Designing a minibinder against an archaeal ferredoxin-type protein

A tryptophan lies on a strand of this target, its broad ring offering both a nonpolar face and a hydrogen-bond donor. The site around it mixes nonpolar side chains with arginines. The target is an archaeal 4Fe-4S ferredoxin-type domain-containing protein, possibly just one domain of it, and the binder is a helical protein of 85 residues. Every structure and every effect on binding here is computed, not measured.

Target sequence: MSFIQRGYLEEDELPPKPSEERLKKRNVAYIECPQEIPCSPCVESCKYDAIEMKNINDTPKVDYEKCTGCMRCIKVCPGLAIFMLRLRNGRGYVTIAYEFLPTPKKGDTVTLLNRRGEVVGEGVVTWVLPPERNEKTALVTVEVDPALIYEVRAIKVNV

Starting binder: NKKLMNEYKKLREKYLKLPEFEAKEFYDMAMEVEEIYLKYGSKKDYEEAAEFILDMLEKDFKVPKEMQEYMEGVMRKAMEKAANQ

The two are predicted to dock like this:
Amino acid sequence: MSFIQRGYLEEDELPPKPSEERLKKRNVAYIECPQEIPCSPCVESCKYDAIEMKNINDTPKVDYEKCTGCMRCIKVCPGLAIFMLRLRNGRGYVTIAYEFLPTPKKGDTVTLLNRRGEVVGEGVVTWVLPPERNEKTALVTVEVDPALIYEVRAIKVNV
Amino acid sequence: NKKLMNEYKKLREKYLKLPEFEAKEFYDMAMEVEEIYLKYGSKKDYEEAAEFILDMLEKDFKVPKEMQEYMEGVMRKAMEKAANQ
């Protein structure tokens, strides 16, 4: 069963994980791109040459040592497939693109969802960049159990 | 505009005291730069304010040029909004 039929990536379709050392240093981009159409905005957006593709039809690859964690690439991905990951002080942090209303606020408790849309727990919003004028995409960071940084890929805001 | 520039000096000191200045701090600062400009700035203040902010980003925080261009865009939008009030 392909991604087109499932709507999510399987474990063996995920990119290599950054080292724990790199995750503790600062944000790092983790791209879960299905690579089913020609697409290059992430490569073009990265000013540090950390995102590469062999050709327009390949999945992007991140050089985790070149990635600065600047988050420039998250909003340019039309599939919202780019996440920032961090480990710090025994906690995990996942930054996602968020396009629903209401936009959560720092301190909110939110429902954590995996890439299949299944609930995996609750987390606290620790940072929000609201959408720019004429944009609908916010950036939202949630604090999670460090074991969940490769599971949490969406949130459900509790109104 | 003494009030505007004093607020930007306070902003600089606030961020210099932080243990880190990474992407999140930069974006947080950009929102504050816009907010301060909308509150205290006018069209004629732009050049002095932009010079201060961009010089601060380059010299104090070592922000790369493309992120300085982002901040300049933020400030131009804030100046345009302030001019229409």

Each variant makes one swap in the running best, which at first is the starting binder.

Variant 1. The binder's tyrosine 70, on helix 4, goes to isoleucine. The tyrosine hydrogen-bonds to the target's Glu132. With this swap, the complex is predicted to hold together about as before. Ile70 rests against the target's Arg72 instead, and the binder's Lys24 loses its hydrogen bond to the target's Thr141. The Glu132 bond seems dispensable, but the running best stays unchanged.

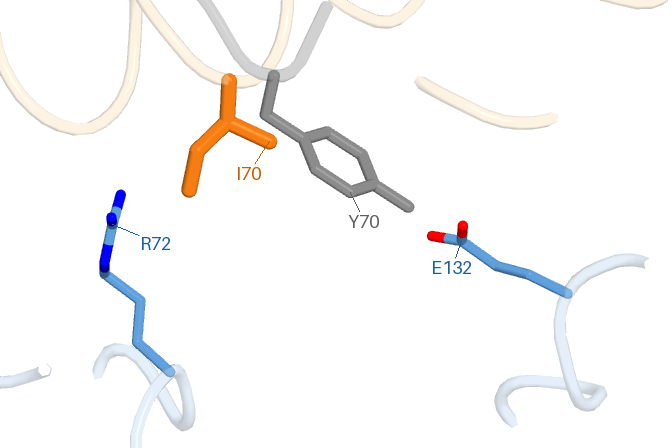
Tyrosine 70 to isoleucine near the target's Arg72 and Glu132, with the old side chain gray, the new one orange and target residues blue. These views use one predicted model apiece and draw its polar contacts as dashes; the text follows the consensus of the predictions, so the two can differ.

Variant 2. The binder's tyrosine 27, on helix 2, goes to serine. Its ring lies against the target's Met71 and Leu129. The predicted interface after this swap is far less stable, and no convincing placement of the binder emerges. Serine is probably too small and polar to cover this nonpolar patch.

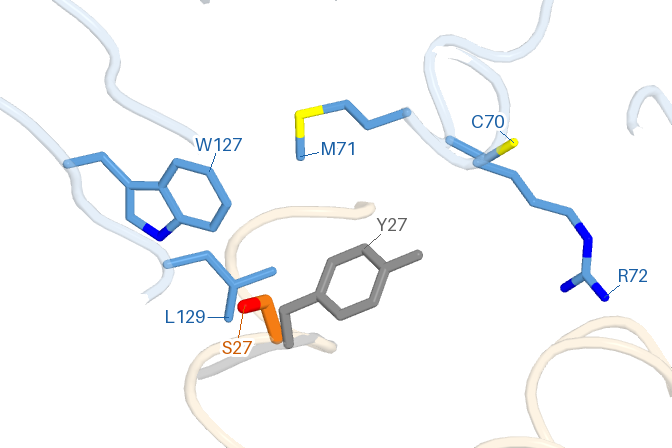
Tyrosine 27 to serine, overlaid on the earlier pose, with the target's Met71, Trp127 and Leu129.

Variant 3. The binder's glutamate 22, in the loop before helix 2, goes to proline. The glutamate forms a salt bridge with the target's Arg86. If tested, this variant is expected to come out far behind the running best. Its position on the target becomes uncertain. Proline removes the charge and constrains the backbone, and either could be responsible.

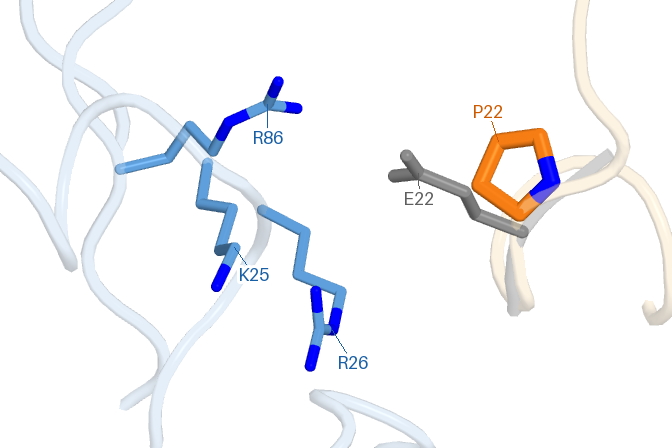
Glutamate 22 to proline, overlaid on the earlier pose, with the target's Arg26 and Arg86.

Variant 4. In the same binder loop, glutamate 20 goes to arginine. The glutamate lies along the target's Arg88 and pairs with its charge. The prediction is a far poorer binder than the running best, with no reliable docking arrangement. Trading attraction for repulsion may be more than this starting interface can absorb.

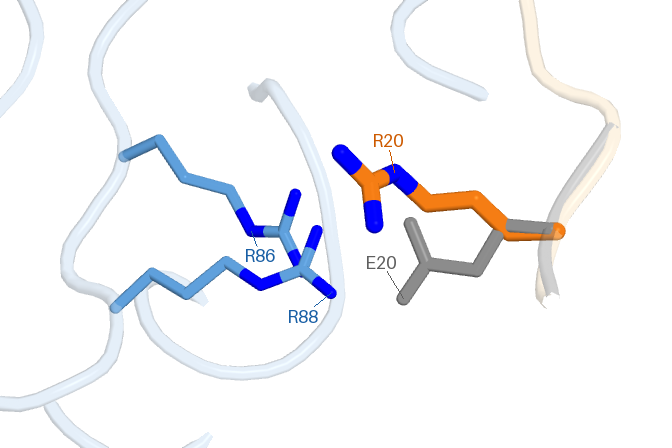
Glutamate 20 to arginine, overlaid on the earlier pose, with the target's Arg86 and Arg88.

Variant 5. The binder's proline 64, in the loop before helix 4, goes to leucine. The proline only grazes the target's Tyr48. This swap sharply decreases predicted affinity, leaving the binder without a well-defined position. So faint a contact hardly explains the loss, though a bulky, branched side chain may fit this loop poorly.

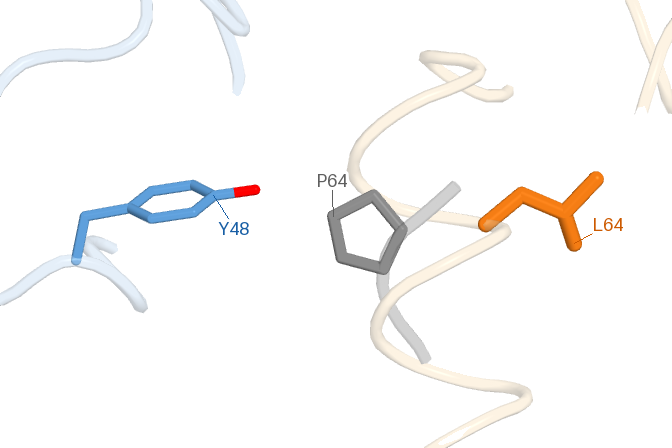
Proline 64 to leucine, overlaid on the earlier pose, with the target's Tyr48.

Variant 6. The binder's alanine 23, on helix 2, goes to tyrosine. The alanine's methyl group touches the target's Cys70. Owing to this swap, the modelled complex strengthens. Tyr23 spreads across the target's Thr68, Gly69 and Cys70 and hydrogen-bonds to its Tyr48. Elsewhere, the binder's Tyr27 meets the target's Trp127, and the bond to Glu132 disappears. The ring probably covers loop surface that alanine cannot reach. This becomes the running best.

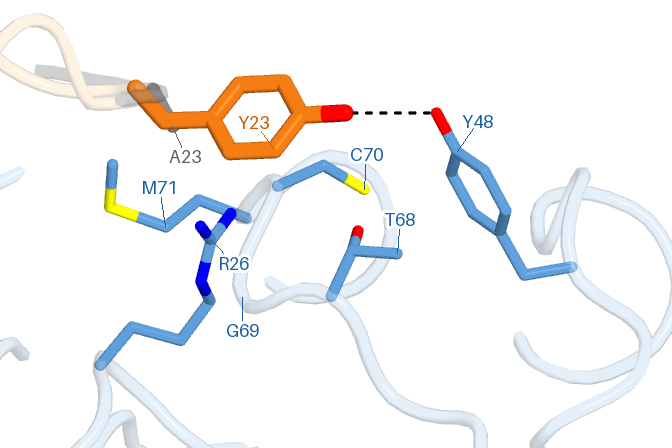
Alanine 23 to tyrosine, with the target's Tyr48, Thr68, Gly69 and Cys70.

Variant 7. Next door, the binder's lysine 24 goes to glutamate. The lysine leans on the target's Trp127 and Thr141, hydrogen-bonding to the latter. The interface after this swap is predicted to be far more stable. Glu24 hydrogen-bonds to the target's Asn27, nestles against Met71 and Trp127, and makes a backbone hydrogen bond with Trp127.

The binder's other contacts shift too: Glu20 takes over the target's Arg86 from Glu22, Glu66 meets the target's Tyr48, and Tyr27 leaves Met71 and Leu129. An acid plausibly suits this arginine-rich site better than a lysine does. Glu24 joins Tyr23 in the running best.

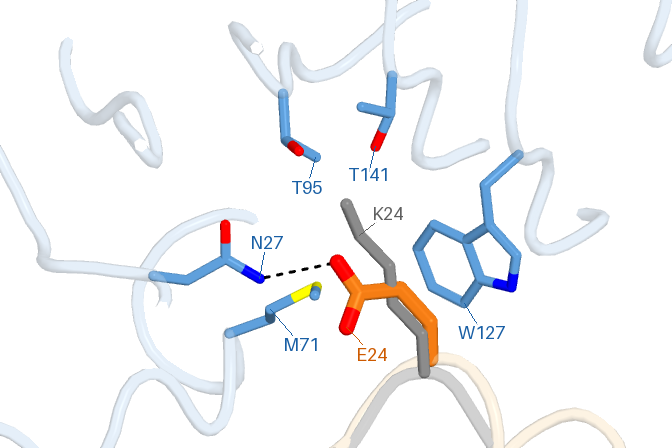
Lysine 24 to glutamate, with the target's Asn27, Met71, Trp127 and Thr141.

Variant 8. The binder's glutamate 20, now bridging to the target's Arg86 and Arg88, goes to aspartate. In a test, it would be expected to finish about level with the running best. The shorter Asp20 keeps only Arg88, while the binder's Glu22 pairs with both arginines and its Tyr70 meets the target's Arg72. The neighboring acid appears to compensate. Glu20 stays.

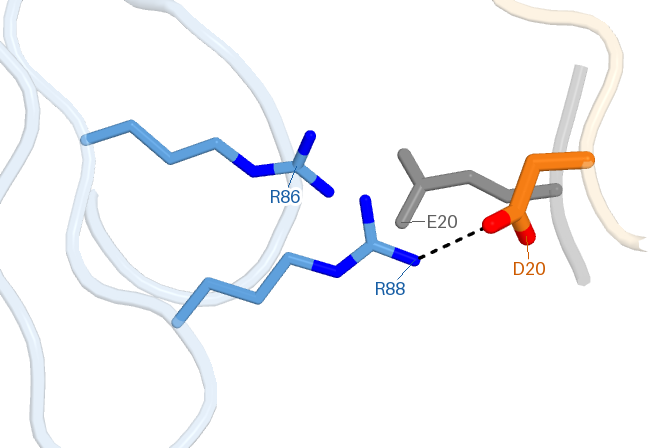
Glutamate 20 to aspartate, with the target's Arg86 and Arg88.

Variant 9. The binder's glutamate 66, on helix 4, goes to proline. The glutamate contacts the target's Lys47, hydrogen-bonds to Tyr48 and forms a salt bridge with Arg72. The result is predicted to be a poorer binder than the running best. Pro66 still touches Lys47 and Tyr48, but the polar links are gone. Their loss may be the cause, or proline may disturb the helix.

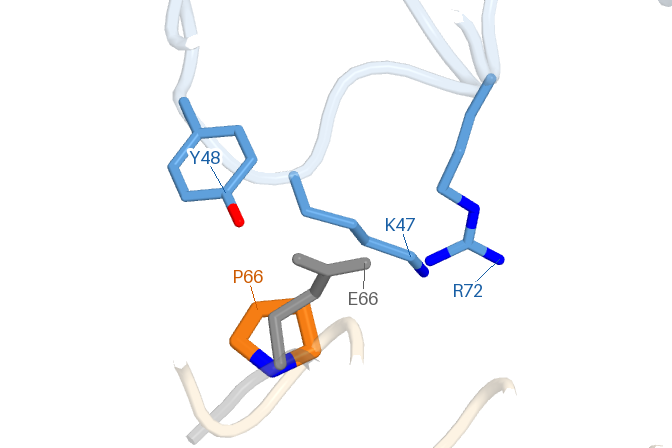
Glutamate 66 to proline, with the target's Lys47, Tyr48 and Arg72.

Variant 10. The binder's glutamate 24, which contacts the target's Asn27, Met71 and Trp127, goes to alanine. The swap greatly decreases computed affinity. Ala24 retains the Trp127 contact and its backbone hydrogen bond but reaches neither Asn27 nor Met71. This suggests that the gain in variant 7 depends on glutamate's own side chain, beyond simply removing lysine.

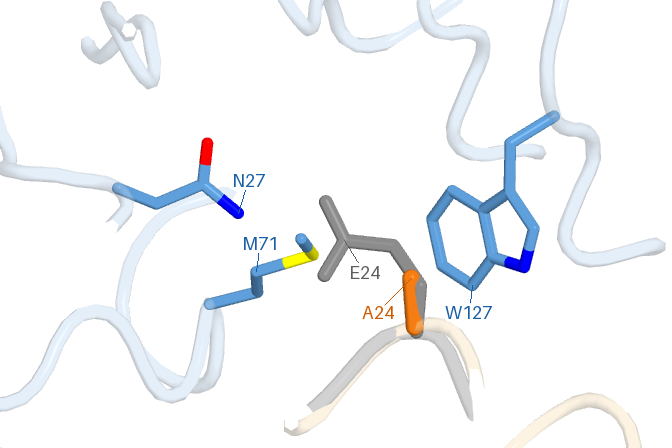
Glutamate 24 to alanine, with the target's Asn27, Met71 and Trp127.

Variant 11. The binder's tyrosine 23 goes to glutamate. The tyrosine covers the target's Thr68 to Cys70 and bonds to Tyr48. With this swap, the modelled complex weakens greatly. Glu23 gains a salt bridge to the target's Arg26 but loses Tyr48 and Thr68, and the binder's Glu20 gives up Arg86 to Glu22. A new charge pair apparently cannot replace the ring and its hydroxyl.

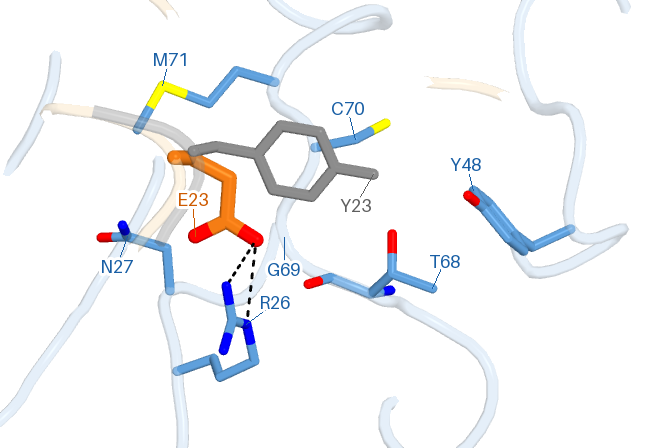
Tyrosine 23 to glutamate, with the target's Arg26, Tyr48, Thr68, Gly69 and Cys70.

Variant 12. The binder's glutamate 20 again goes to arginine, this time with Tyr23 and Glu24 present. The glutamate pairs with the target's Arg86 and Arg88. The predicted interface is about as stable as before. Arg20 lies against Arg88 despite their like charges, and the binder's Glu22 picks up Arg86. The improved contacts on helix 2 may let this design tolerate what the starting one could not. Glu20 is kept.

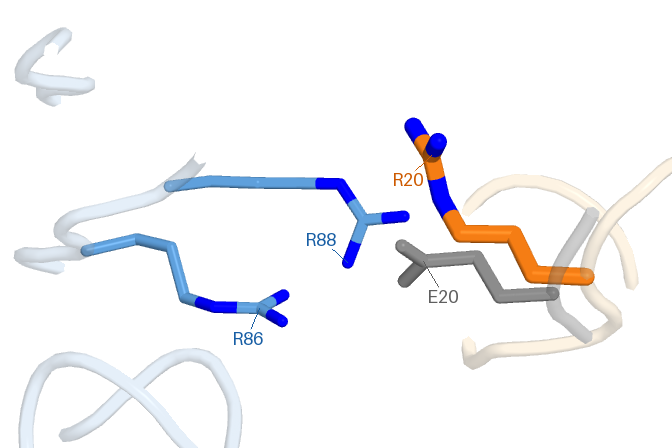
Glutamate 20 to arginine, with the target's Arg86 and Arg88.

Variant 13. The binder's aspartate 28, on helix 2, goes to leucine. The aspartate hydrogen-bonds to the target's Trp127. If tested, this variant is expected to come out roughly even with the running best. Leu28 rests on Trp127, and the binder's Tyr27 gains contact with the target's Cys70, Met71 and Leu129. Nonpolar contact seems to offset the lost bond, but Asp28 stays.

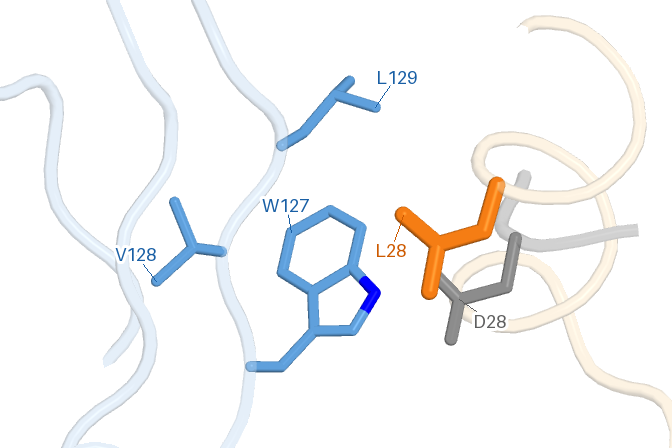
Aspartate 28 to leucine, with the target's Trp127, Val128 and Leu129.

Variant 14. The same aspartate 28, bonded to the target's Trp127, goes to tryptophan. This is predicted to be a much poorer binder than the running best, and it finds no dependable seat on the target. Since leucine is tolerated, the trouble is probably the size of the ring rather than the missing hydrogen bond.

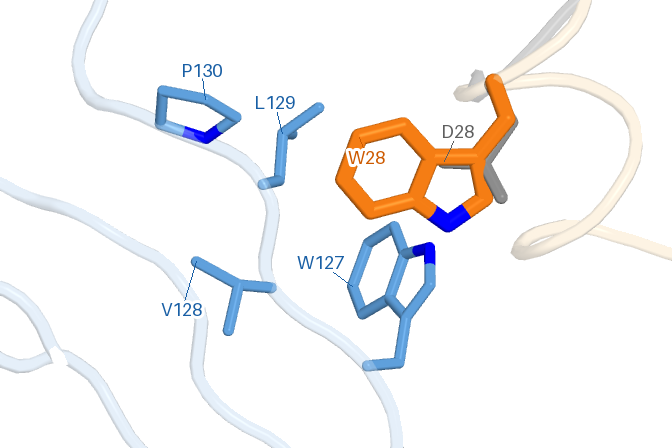
Aspartate 28 to tryptophan, overlaid on the earlier pose, with the target's Trp127, Leu129 and Pro130.

Variant 15. The binder's proline 64, still just brushing the target's Tyr48, goes to aspartate. The swap increases predicted affinity. Asp64 sits against Tyr48 and hydrogen-bonds to it, while the binder's Glu66 gives up its own bond to Tyr48 and its hold on the target's Arg72. A short hydrogen-bond acceptor seems to suit this spot in a way leucine cannot. Those Glu66 links also look replaceable, hinting that proline's backbone effect matters in variant 9. Asp64 enters the running best.

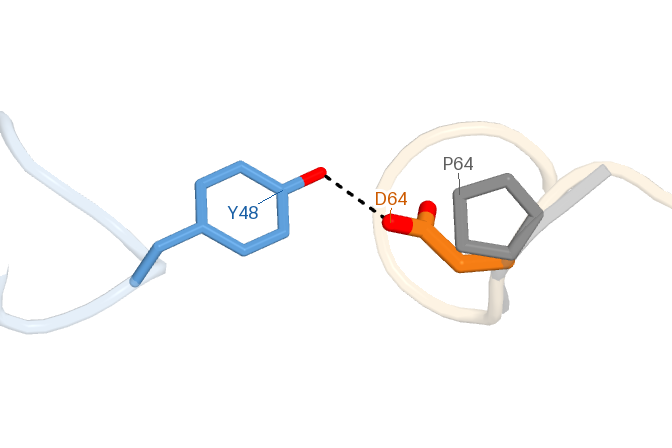
Proline 64 to aspartate, with the target's Tyr48.

Variant 16. The binder's methionine 67, on helix 4, goes to tyrosine. The methionine makes only glancing contact with the target's Tyr48. Owing to this swap, the predicted complex weakens sharply. Tyr67 merely skims the target's Tyr48, Cys70 and Arg72, and the binder's Asp64 no longer lies snugly against Tyr48. The rigid ring may crowd this corner, though the contacts explain little of so large a drop.

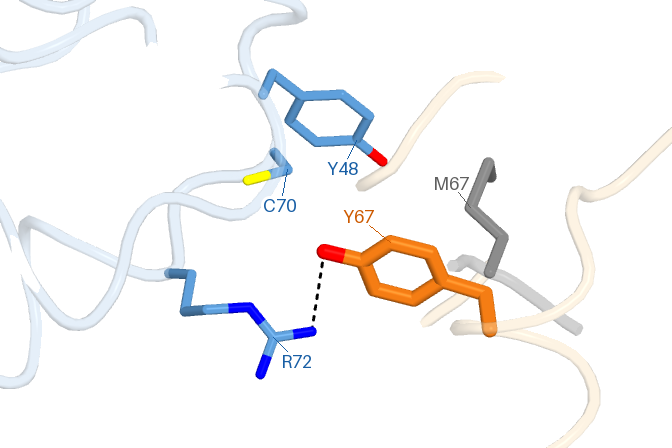
Methionine 67 to tyrosine, with the target's Tyr48, Cys70 and Arg72.

Variant 17. The binder's glutamate 20 goes to aspartate again, now with Asp64 present. The glutamate still bridges to the target's Arg86 and Arg88. The modelled interface is about as stable as before. Asp20 holds Arg88 and the binder's Glu22 takes Arg86, again suggesting that these acids share the work. The running best is unchanged.

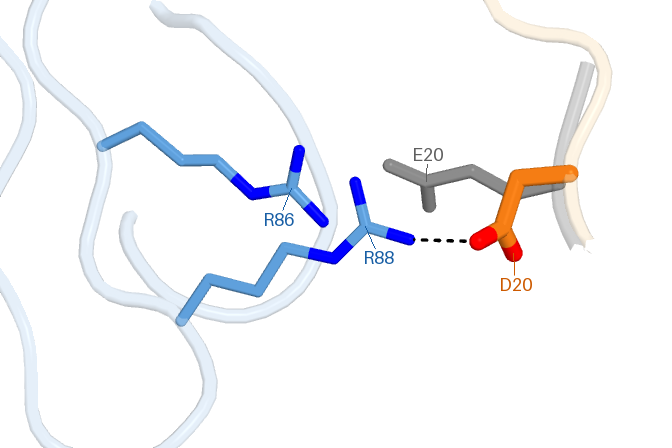
Glutamate 20 to aspartate, with the target's Arg86 and Arg88.

Variant 18. The binder's methionine 31, on helix 2, goes to phenylalanine. The methionine lies against the target's Leu129 and Pro130. If tested, this variant is expected to land about level with the running best. Phe31 contacts the target's Arg133 instead, apparently trading one modest contact for another. Met31 stays.

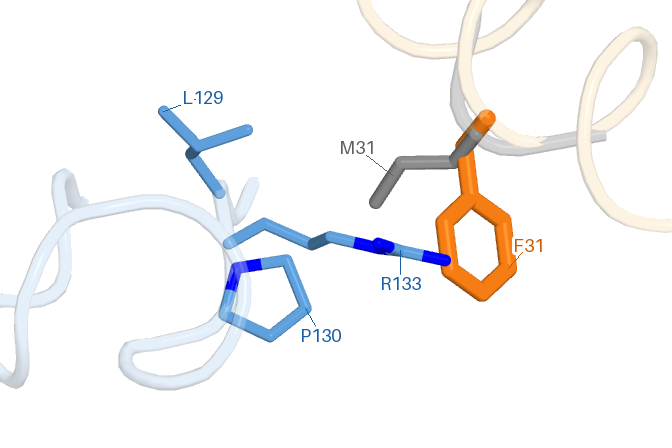
Methionine 31 to phenylalanine, with the target's Leu129, Pro130 and Arg133.

The best design overall is variant 15, which carries alanine 23 to tyrosine, lysine 24 to glutamate and proline 64 to aspartate. It is predicted to bind far better than the start, with a confidently modelled interface.

Final binder: NKKLMNEYKKLREKYLKLPEFEYEEFYDMAMEVEEIYLKYGSKKDYEEAAEFILDMLEKDFKVDKEMQEYMEGVMRKAMEKAANQ

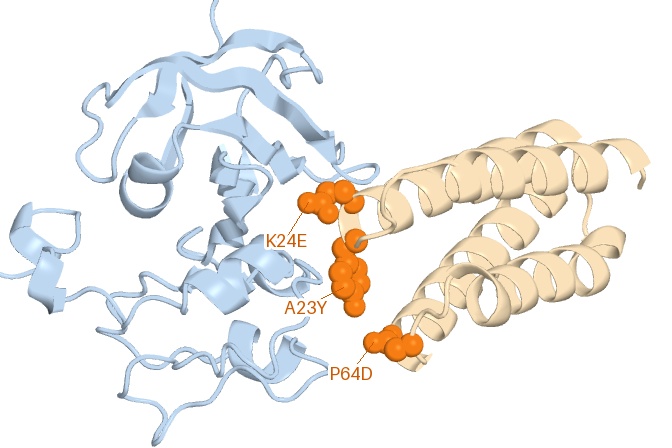
The final complex, with the target pale blue, the binder pale orange and side chains that differ from the start as orange spheres.

So what does this target want? The predictions favor an interface centered on the binder's helix 2. Position 23 does best with tyrosine, covering the target's Thr68 to Cys70 and bonding to Tyr48. Position 24 does best with glutamate, reaching the target's Asn27, Met71 and Trp127. The binder's Tyr27, which ends up against Trp127 and bonded to the backbone of the target's Cys70, is worth keeping. A second anchor comes from aspartate at binder position 64, bonded to the target's Tyr48, with the binder's Glu66 alongside.

Other binder positions allow more choice: aspartate or leucine at 28, methionine or phenylalanine at 31, and tyrosine or isoleucine at 70. Acids at 20 and 22 complement the target's arginines, although position 20 becomes forgiving once Tyr23 and Glu24 are in place.

The predictions disfavor shrinking the side chains at 24 and 27, putting glutamate at 23, and introducing proline at 22 or 66. They also warn against tryptophan at 28, leucine at 64 and tyrosine at 67, where added bulk appears not to fit.